Researcher: The target is a bacterial carbonic anhydrase, with this sequence: MSHICQALVFRCIDFRLRPGERSDLLAGVGYPGDSYDLVSLAGSAKDILSDQPGEVAMIKKQISISLRLHQIKEVIILLHDNCGAYAIADAEAERQKQVADLAKIKEIINQEFPSLGVKSFIIQGTATGNLSLVPIS

The starting minibinder is: NNKDDVVFRALVEQGGEYFAMVLLKDGKLEPGKLTKELYDKALELRSPEEYIDEILAAIEKYAEENR

The predicted pose of the binder on its target:
């Protein structure tokens, strides 16, 4: 029987997010740790907006693999505050950029993979370690 | 040295298997299958680049296994 997952999750590889632990944050919103495939990279799924075709293709390839082989229903995108991939010092400016990017990422995924739902969150509290999810979808 | 010609891109967990994706000098993205232990180390410490030698060895091994 093929491995079946509820979702594919993209997140930032930032150590402060405790990425070696399948996050209790996602479990708390309905995605227990054994229910998803996981891609960890700087800036999460932000690369789907890149002007570098190889970076865009990498994001889309991971979605395609999880959809075809693991029958995922959703793509989950986690960005986080105080993110080096955004490199924006002002926290409100960073959040505004992230919200705008998440809307663009969702539109691209909906167009390319119309069978998939897309949900987005921003993790807050990176600098303090007191992490929480803010839904953006 | 392969370190100078390689850019780490992502750590991936799919279907209970663990991979690193690395961009090579020729522009190709290559997977390396990782043990869970190496994957966890790469995630737990400050940067996967700290384990680049081990990741490169995993890429070579994966390429041999999938000739």
């Amino acid at each position: 029987m093929s491995h079946i997952c509820q979702a594919l999750v993209f997140r930032c590889i930032d150590f402060r997010l405790r990425p070696g632990e399948r996050s209790d944050l996602l479990a708390g919103v309905g995605y227990p740790g054994d229910s998803y495939d996981l891609v960890s990279l700087a800036g999460s799924a932000k690369d789907i907006l890149s002007d570098q075709p190889g970076e865009v293709a990498m994001i889309k390839k991971q979605i395609s693999i999880s959809l075809r082989l693991h029958q995922i229903k959703e793509v989950i995108i986690l960005l986080h505050d105080n993110c080096g991939a955004y490199a924006i010092a002002d926290a409100e400016a960073e959040r505004q950029k992230q919200v705008a990017d998440l809307a663009k990422i969702k539109e691209i995924i909906n167009q390319e993979f119309p069978s998939l739902g897309v949900k987005s969150f921003i993790i807050q509290g990176t600098a303090t370690g007191n992490l929480s999810l803010v839904p953006i979808s | 040295n392969n370190k100078d010609d390689v850019v780490f891109r992502a750590l991936v967990e799919q279907g209970g298997e663990y991979f690193a994706m690395v961009l090579l000098k020729d522009g190709k993205l290559e997977p390396g299958k990782l043990t869970k232990e190496l994957y966890d180390k790469a995630l737990e410490l400050r940067s996967p680049e700290e384990y680049i030698d081990e990741i490169l060895a995993a890429i070579e091994k994966y390429a041999e296994e999938n000739r």

Modeller: All structures and binding effects discussed here are computed predictions, not measurements.

Researcher: The first trial is p.Val12Thr, in the binder's first strand, where valine rests against target Val39. Is it a help, a hindrance, or neither?

Modeller: A large predicted hindrance, with no reliable bound pose. Threonine is about valine's size but trades a methyl for a hydroxyl, so this spot probably needs a nonpolar side chain. The starting design stays the parent, the design each swap is made on.

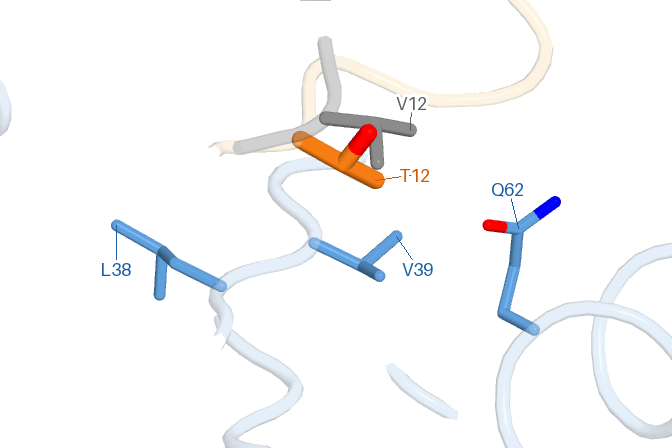
The p.Val12Thr swap, with the old side chain gray, the new one orange, and target Leu38, Val39 and Gln62 blue. These views use one predicted model apiece and draw its polar contacts as dashes; a bond that most other predictions lack is treated as absent in the text.

Researcher: Binder Leu11 lies against target Ile13 and shares a backbone hydrogen bond with target Ser40. Does p.Leu11Arg improve recognition?

Modeller: No, predicted recognition worsens sharply, and the binder cannot be placed with confidence. A long, charged side chain likely suits the hydrophobic contact poorly.

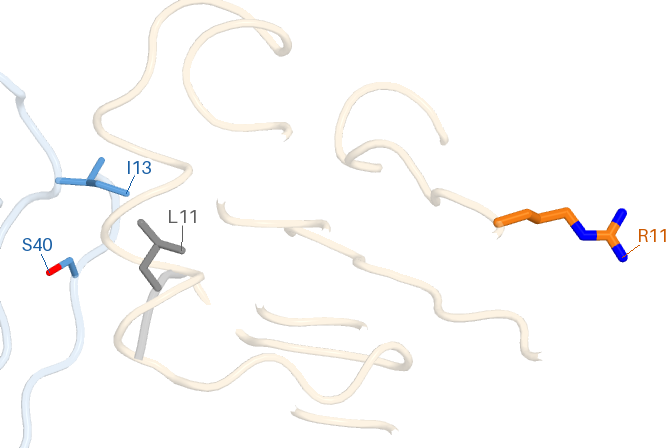
The p.Leu11Arg swap beside target Ile13 and Ser40.

Researcher: Binder Phe8, on the same strand, also leans on target Ile13. Up, down, or flat after p.Phe8Lys?

Modeller: Predicted binding is far up, and this becomes the parent. Lys8 forms a salt bridge with target Asp47 and lies along target Glu55 and Met58, while binder Arg9 loses its own bridge to Asp47. Binder Ala10, Met21 and Leu23 gain contacts with target Leu41, Met58 and Gly54, respectively. Lysine's charged tip and hydrocarbon stem seem to suit this acidic and nonpolar patch, helping the sheet settle.

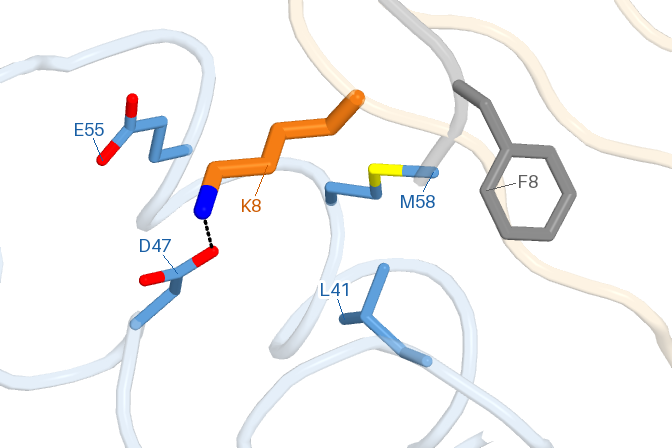
The p.Phe8Lys swap among target Leu41, Asp47, Glu55 and Met58.

Researcher: Gly15, in a binder loop, grazes target His3, Asp37 and His70. What is your verdict on p.Gly15Gln?

Modeller: Neither help nor hindrance, as modelled. Glutamine reaches target His3 and Cys5, but contacts near the end of a chain may be too loose to matter. Glycine stays.

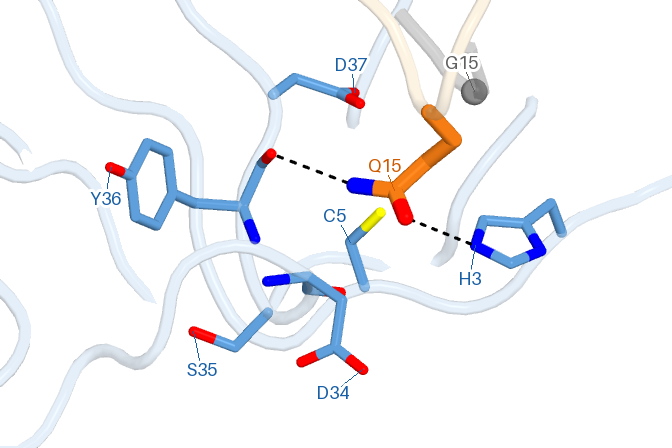
The p.Gly15Gln swap near target His3, Cys5 and Asp34 through Asp37.

Researcher: Arg46, in another binder loop, sits against target Phe15. Does p.Arg46Val improve recognition?

Modeller: No, computed recognition is essentially unaffected. Valine meets the same ring, perhaps offering the kind of nonpolar surface that arginine's stem already supplies.

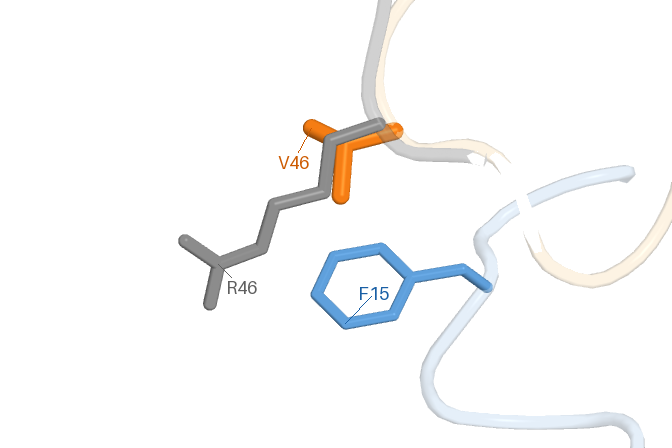
The p.Arg46Val swap beside target Phe15.

Researcher: Leu23, on the binder's second strand, contacts target Gly54 and Glu55. Up, down, or flat after p.Leu23Lys?

Modeller: Far down in the prediction, with no dependable pose. Despite the nearby acid, this site seems to need leucine's hydrophobic packing more than a positive charge.

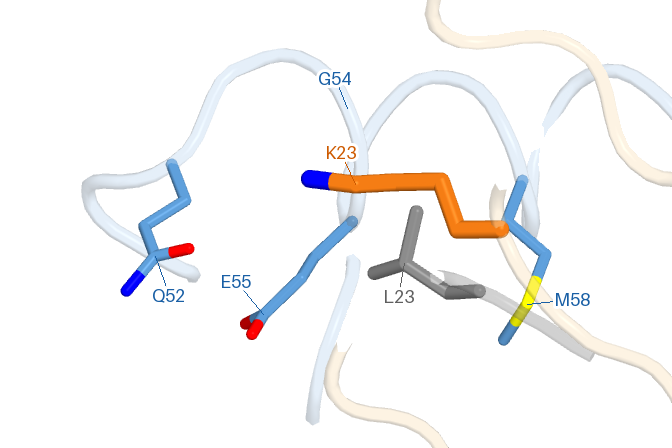
The p.Leu23Lys swap with target Gln52, Gly54, Glu55 and Met58.

Researcher: Its binder neighbour Val22 only brushes target Met58. Does p.Val22Leu help or hinder?

Modeller: It is predicted to hinder greatly, leaving no convincing complex. So faint a contact does not explain that. Valine's branching near the backbone favors strands, and the larger leucine may disturb the binder's own fold.

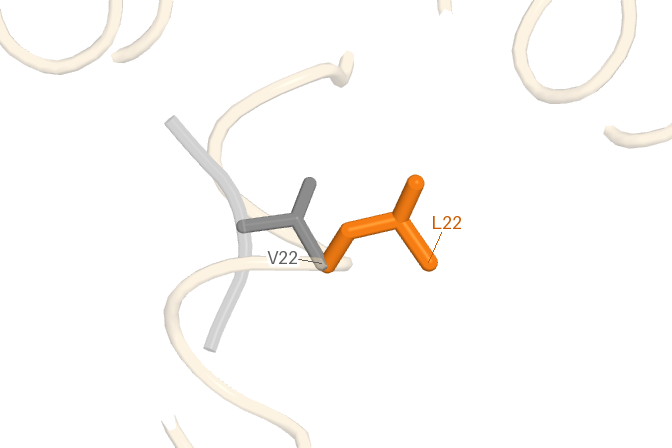
The p.Val22Leu swap, with no target residue close enough to draw.

Researcher: Back on the first strand, binder Ala10 touches target Leu41. Is recognition better with p.Ala10Val?

Modeller: No, it is modelled as about equal. Valine keeps that contact and adds target Met58, but binder Met21 loses Met58 and binder Leu29 loses target Ala57. The gain and losses may cancel.

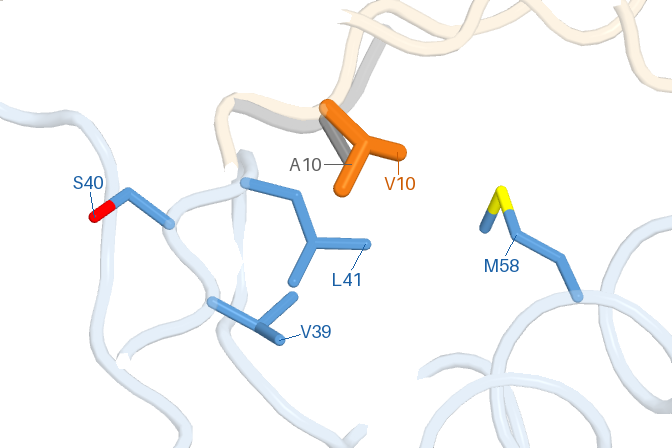
The p.Ala10Val swap among target Val39, Ser40, Leu41 and Met58.

Researcher: Binder Arg9 now just skims target Ile13, Ser40, Leu41 and Met58. Up, down, or flat after p.Arg9Trp?

Modeller: Flat, by prediction. Tryptophan settles against target Ile13, but the added contact apparently does little, so the parent keeps arginine.

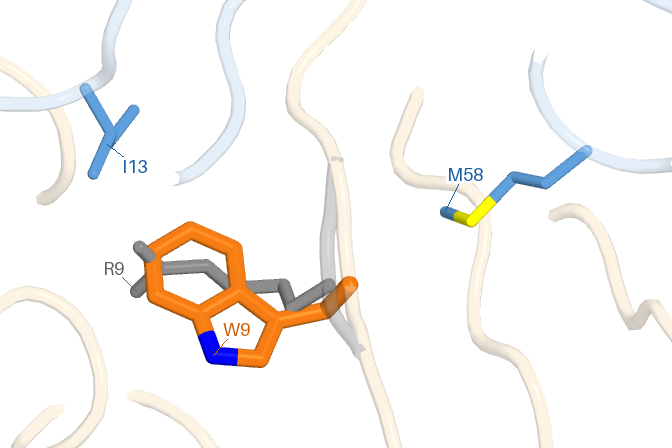
The p.Arg9Trp swap near target Ile13 and Met58.

Researcher: Leu29, on the binder's third strand, nestles against target Ala57, Met58 and Lys61. Your verdict on p.Leu29Lys?

Modeller: A predicted hindrance. Lysine retains only Met58 of those partners, although binder Leu43 gains target Pro19. Lost packing and repulsion from target Lys61 are plausible causes.

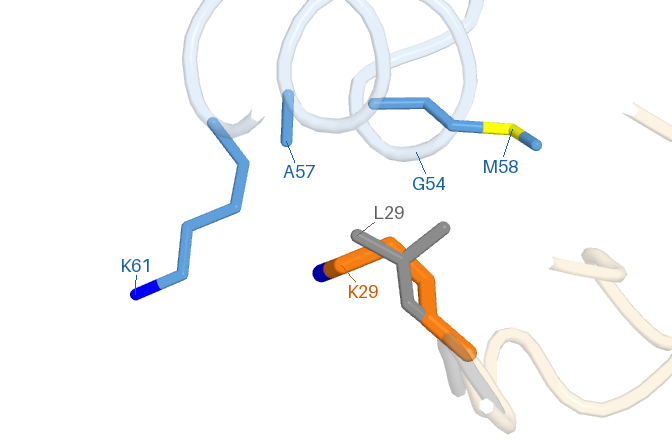
The p.Leu29Lys swap with target Gly54, Ala57, Met58 and Lys61.

Researcher: Leu43, in the binder's first helix, lightly touches target Arg11, Ile13, Phe15 and Ser40. Does p.Leu43Gly improve recognition?

Modeller: No, predicted recognition holds steady. Glycine still grazes target Ile13 and Phe15, and binder Glu13 gains a salt bridge to target Arg22. The leucine probably contributes little in this parent.

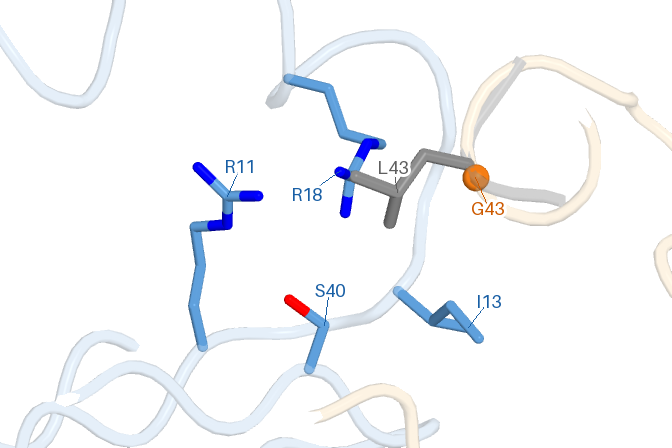
The p.Leu43Gly swap near target Arg11, Ile13, Arg18 and Ser40.

Researcher: Returning to binder Arg9 and its glancing contacts, is binding up, down, or flat after p.Arg9Ile?

Modeller: Up, as computed, and this becomes the parent. Isoleucine itself only skims target Ser40, Leu41 and Met58, but binder Arg46 gains target Arg16 and binder Pro48 gains target Ile13. Removing the charge seems insufficient, since tryptophan does that too. Isoleucine's preference for strands may steady the binding edge.

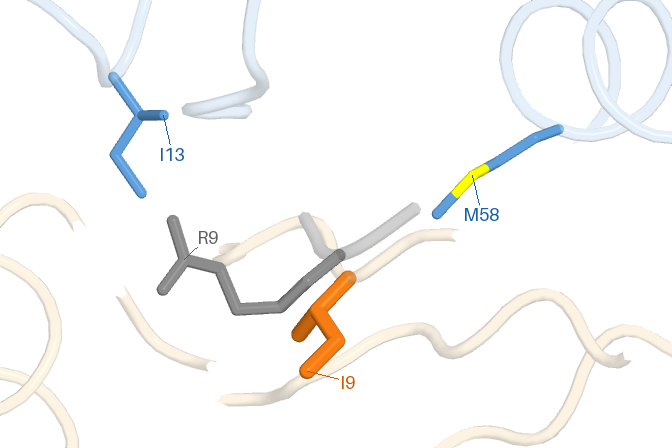
The p.Arg9Ile swap near target Ile13 and Met58.

Researcher: Binder loop residue Leu45 has no lasting target contact. Is p.Leu45Ala a help, a hindrance, or neither?

Modeller: A predicted help, so it is carried forward. Alanine just brushes target Phe15, and binder Arg46 loses target Arg16. These contacts do not explain the gain, though a smaller residue might let the loop sit more comfortably.

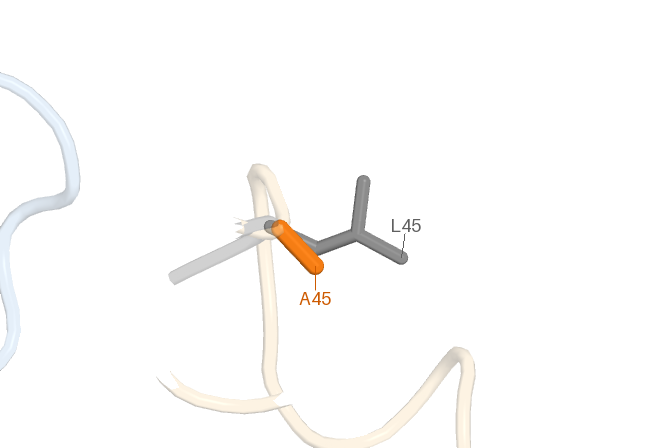
The p.Leu45Ala swap, with no target residue near enough to show.

Researcher: Binder Leu11 still meets target Ile13 and pairs with the backbone of target Ser40. Does p.Leu11Ile improve recognition?

Modeller: No, expected recognition is much the same, and both interactions persist. Binder Gly15 gains a backbone hydrogen bond to target Asp37 and binder Leu43 gains target Ile13, while binder Lys8 loses target Leu41. Taken with arginine's result, this suggests hydrophobic character matters more here than exact branching.

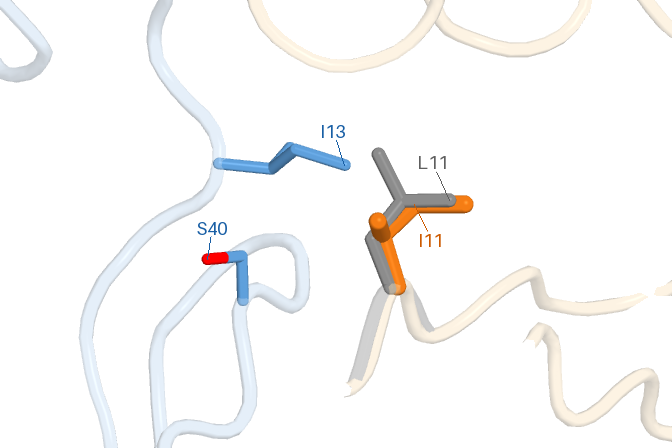
The p.Leu11Ile swap beside target Ile13 and Ser40.

Researcher: Binder Glu13, in the first strand, is hydrogen bonded backbone to backbone with target Leu38. Up, down, or flat after p.Glu13Lys?

Modeller: Flat in the prediction. The bond survives the charge reversal, presumably because it involves no side-chain atoms.

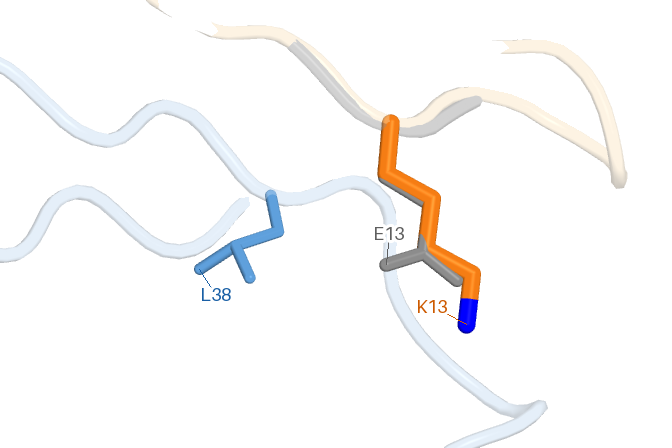
The p.Glu13Lys swap beside target Leu38.

Researcher: And your verdict on p.Glu13Phe, replacing that same backbone-bonded glutamate with an aromatic residue?

Modeller: Neither help nor hindrance is predicted. The bond to target Leu38 remains, binder Gly15 gains its backbone bond to target Asp37, and binder Gln14 loses target His70. Again, the backbone appears to do the work.

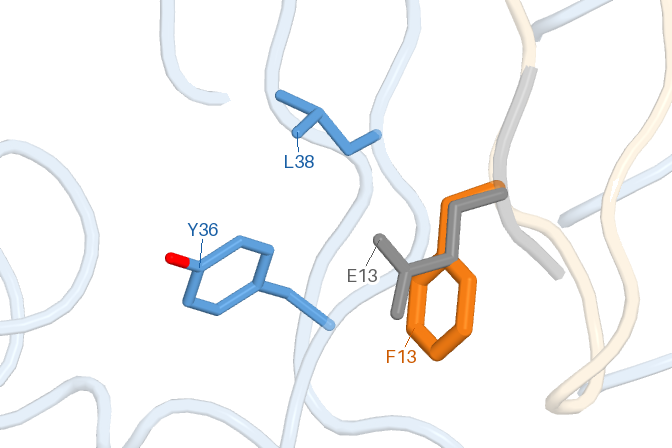
The p.Glu13Phe swap near target Tyr36 and Leu38.

Researcher: Val7, early in the binder's first strand, hardly reaches target Glu55. Does p.Val7Tyr improve recognition?

Modeller: No, modelled recognition is about unchanged. Tyrosine lies against target Glu55 and hydrogen bonds to it, and binder Gly15 bonds to target Asp37. Binder Lys8 gains a salt bridge to Glu55 but loses its packing against target Leu41, Glu55 and Met58, which looks like an even trade.

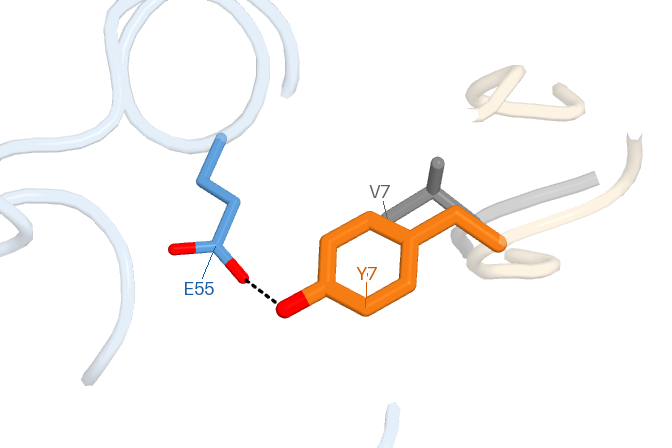
The p.Val7Tyr swap beside target Glu55.

Researcher: Glu44, in the binder's first helix, grazes target Phe15. Up, down, or flat after p.Glu44Asp?

Modeller: Computed binding is flat. Aspartate forms a salt bridge with target Arg18, but such pairs often gain little where water competes for the charges, as it may here.

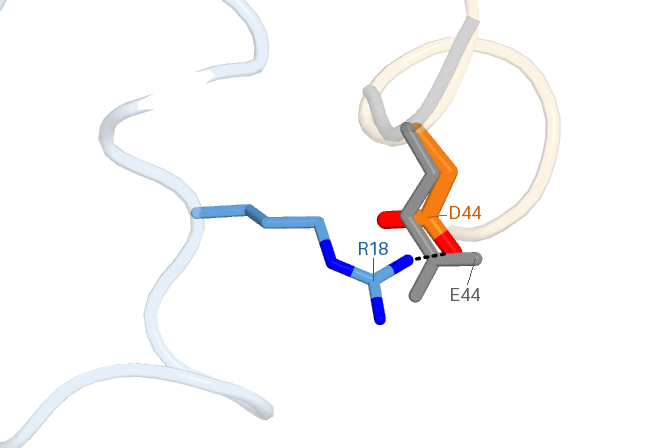
The p.Glu44Asp swap beside target Arg18.

Researcher: In the current parent, binder Gly15 still only brushes target His3, Asp37 and His70. Does p.Gly15Gln help or hinder in this setting?

Modeller: Neither, according to the prediction. Glutamine hydrogen bonds to the backbone of target His3 and contacts target His3, Cys5 and His70. The cost of ordering a flexible side chain may offset those additions.

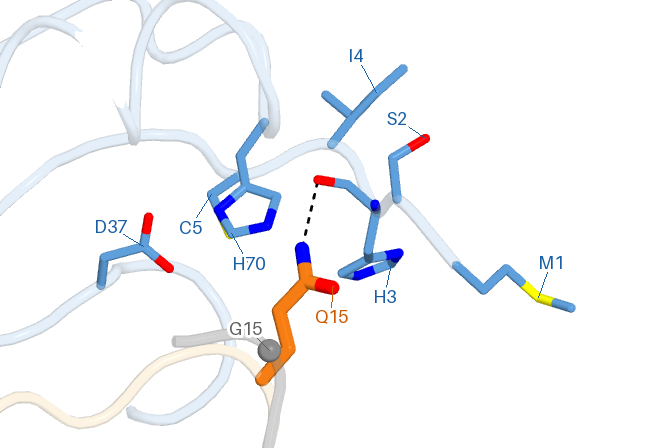
The p.Gly15Gln swap with target Met1 through Cys5, Asp37 and His70.

Researcher: Which design ranks best overall?

Modeller: The one combining p.Phe8Lys, p.Arg9Ile and p.Leu45Ala. It has a confidently modelled interface and is predicted to bind far better than the start. Its sequence is: NNKDDVVKIALVEQGGEYFAMVLLKDGKLEPGKLTKELYDKALEARSPEEYIDEILAAIEKYAEENR

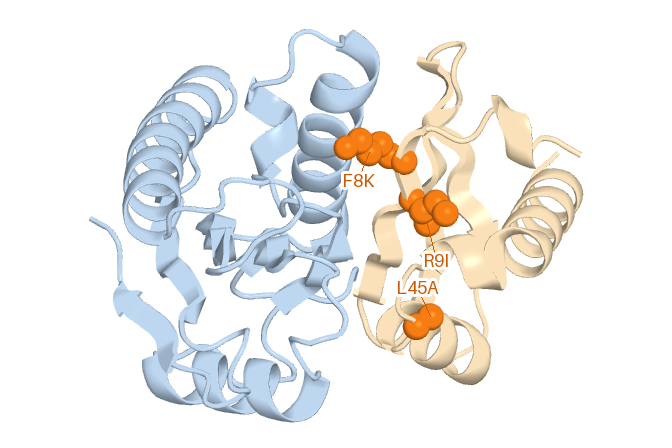
The whole final complex, with the target pale blue, the binder pale orange, and side chains that differ from the start as orange spheres.

Researcher: What does this target want from a binder?

Modeller: The predictions favor a strand that pairs with the backbone of target Leu38 and Ser40, supported by nonpolar side chains. That means leucine or isoleucine at binder position 11 against target Ile13, valine at 12 against target Val39, and alanine or valine at 10 against target Leu41. Lysine at binder position 8, reaching target Asp47, gives the largest predicted gain.

On the other strands, binder Met21, Leu23 and Leu29 cover the target helix around Met58, while binder Arg46 and Pro48 meet target Phe15 and Ile13. Isoleucine at binder position 9, valine at 22 and alanine at 45 are favored despite little direct contact, possibly because they support the binder's shape.

The predictions argue against positive charge at binder positions 11, 23 and 29, threonine at 12, and leucine at 22. Position 13 tolerates quite different side chains, and the extra contacts from swaps at 7, 15 and 44 bring no clear predicted benefit.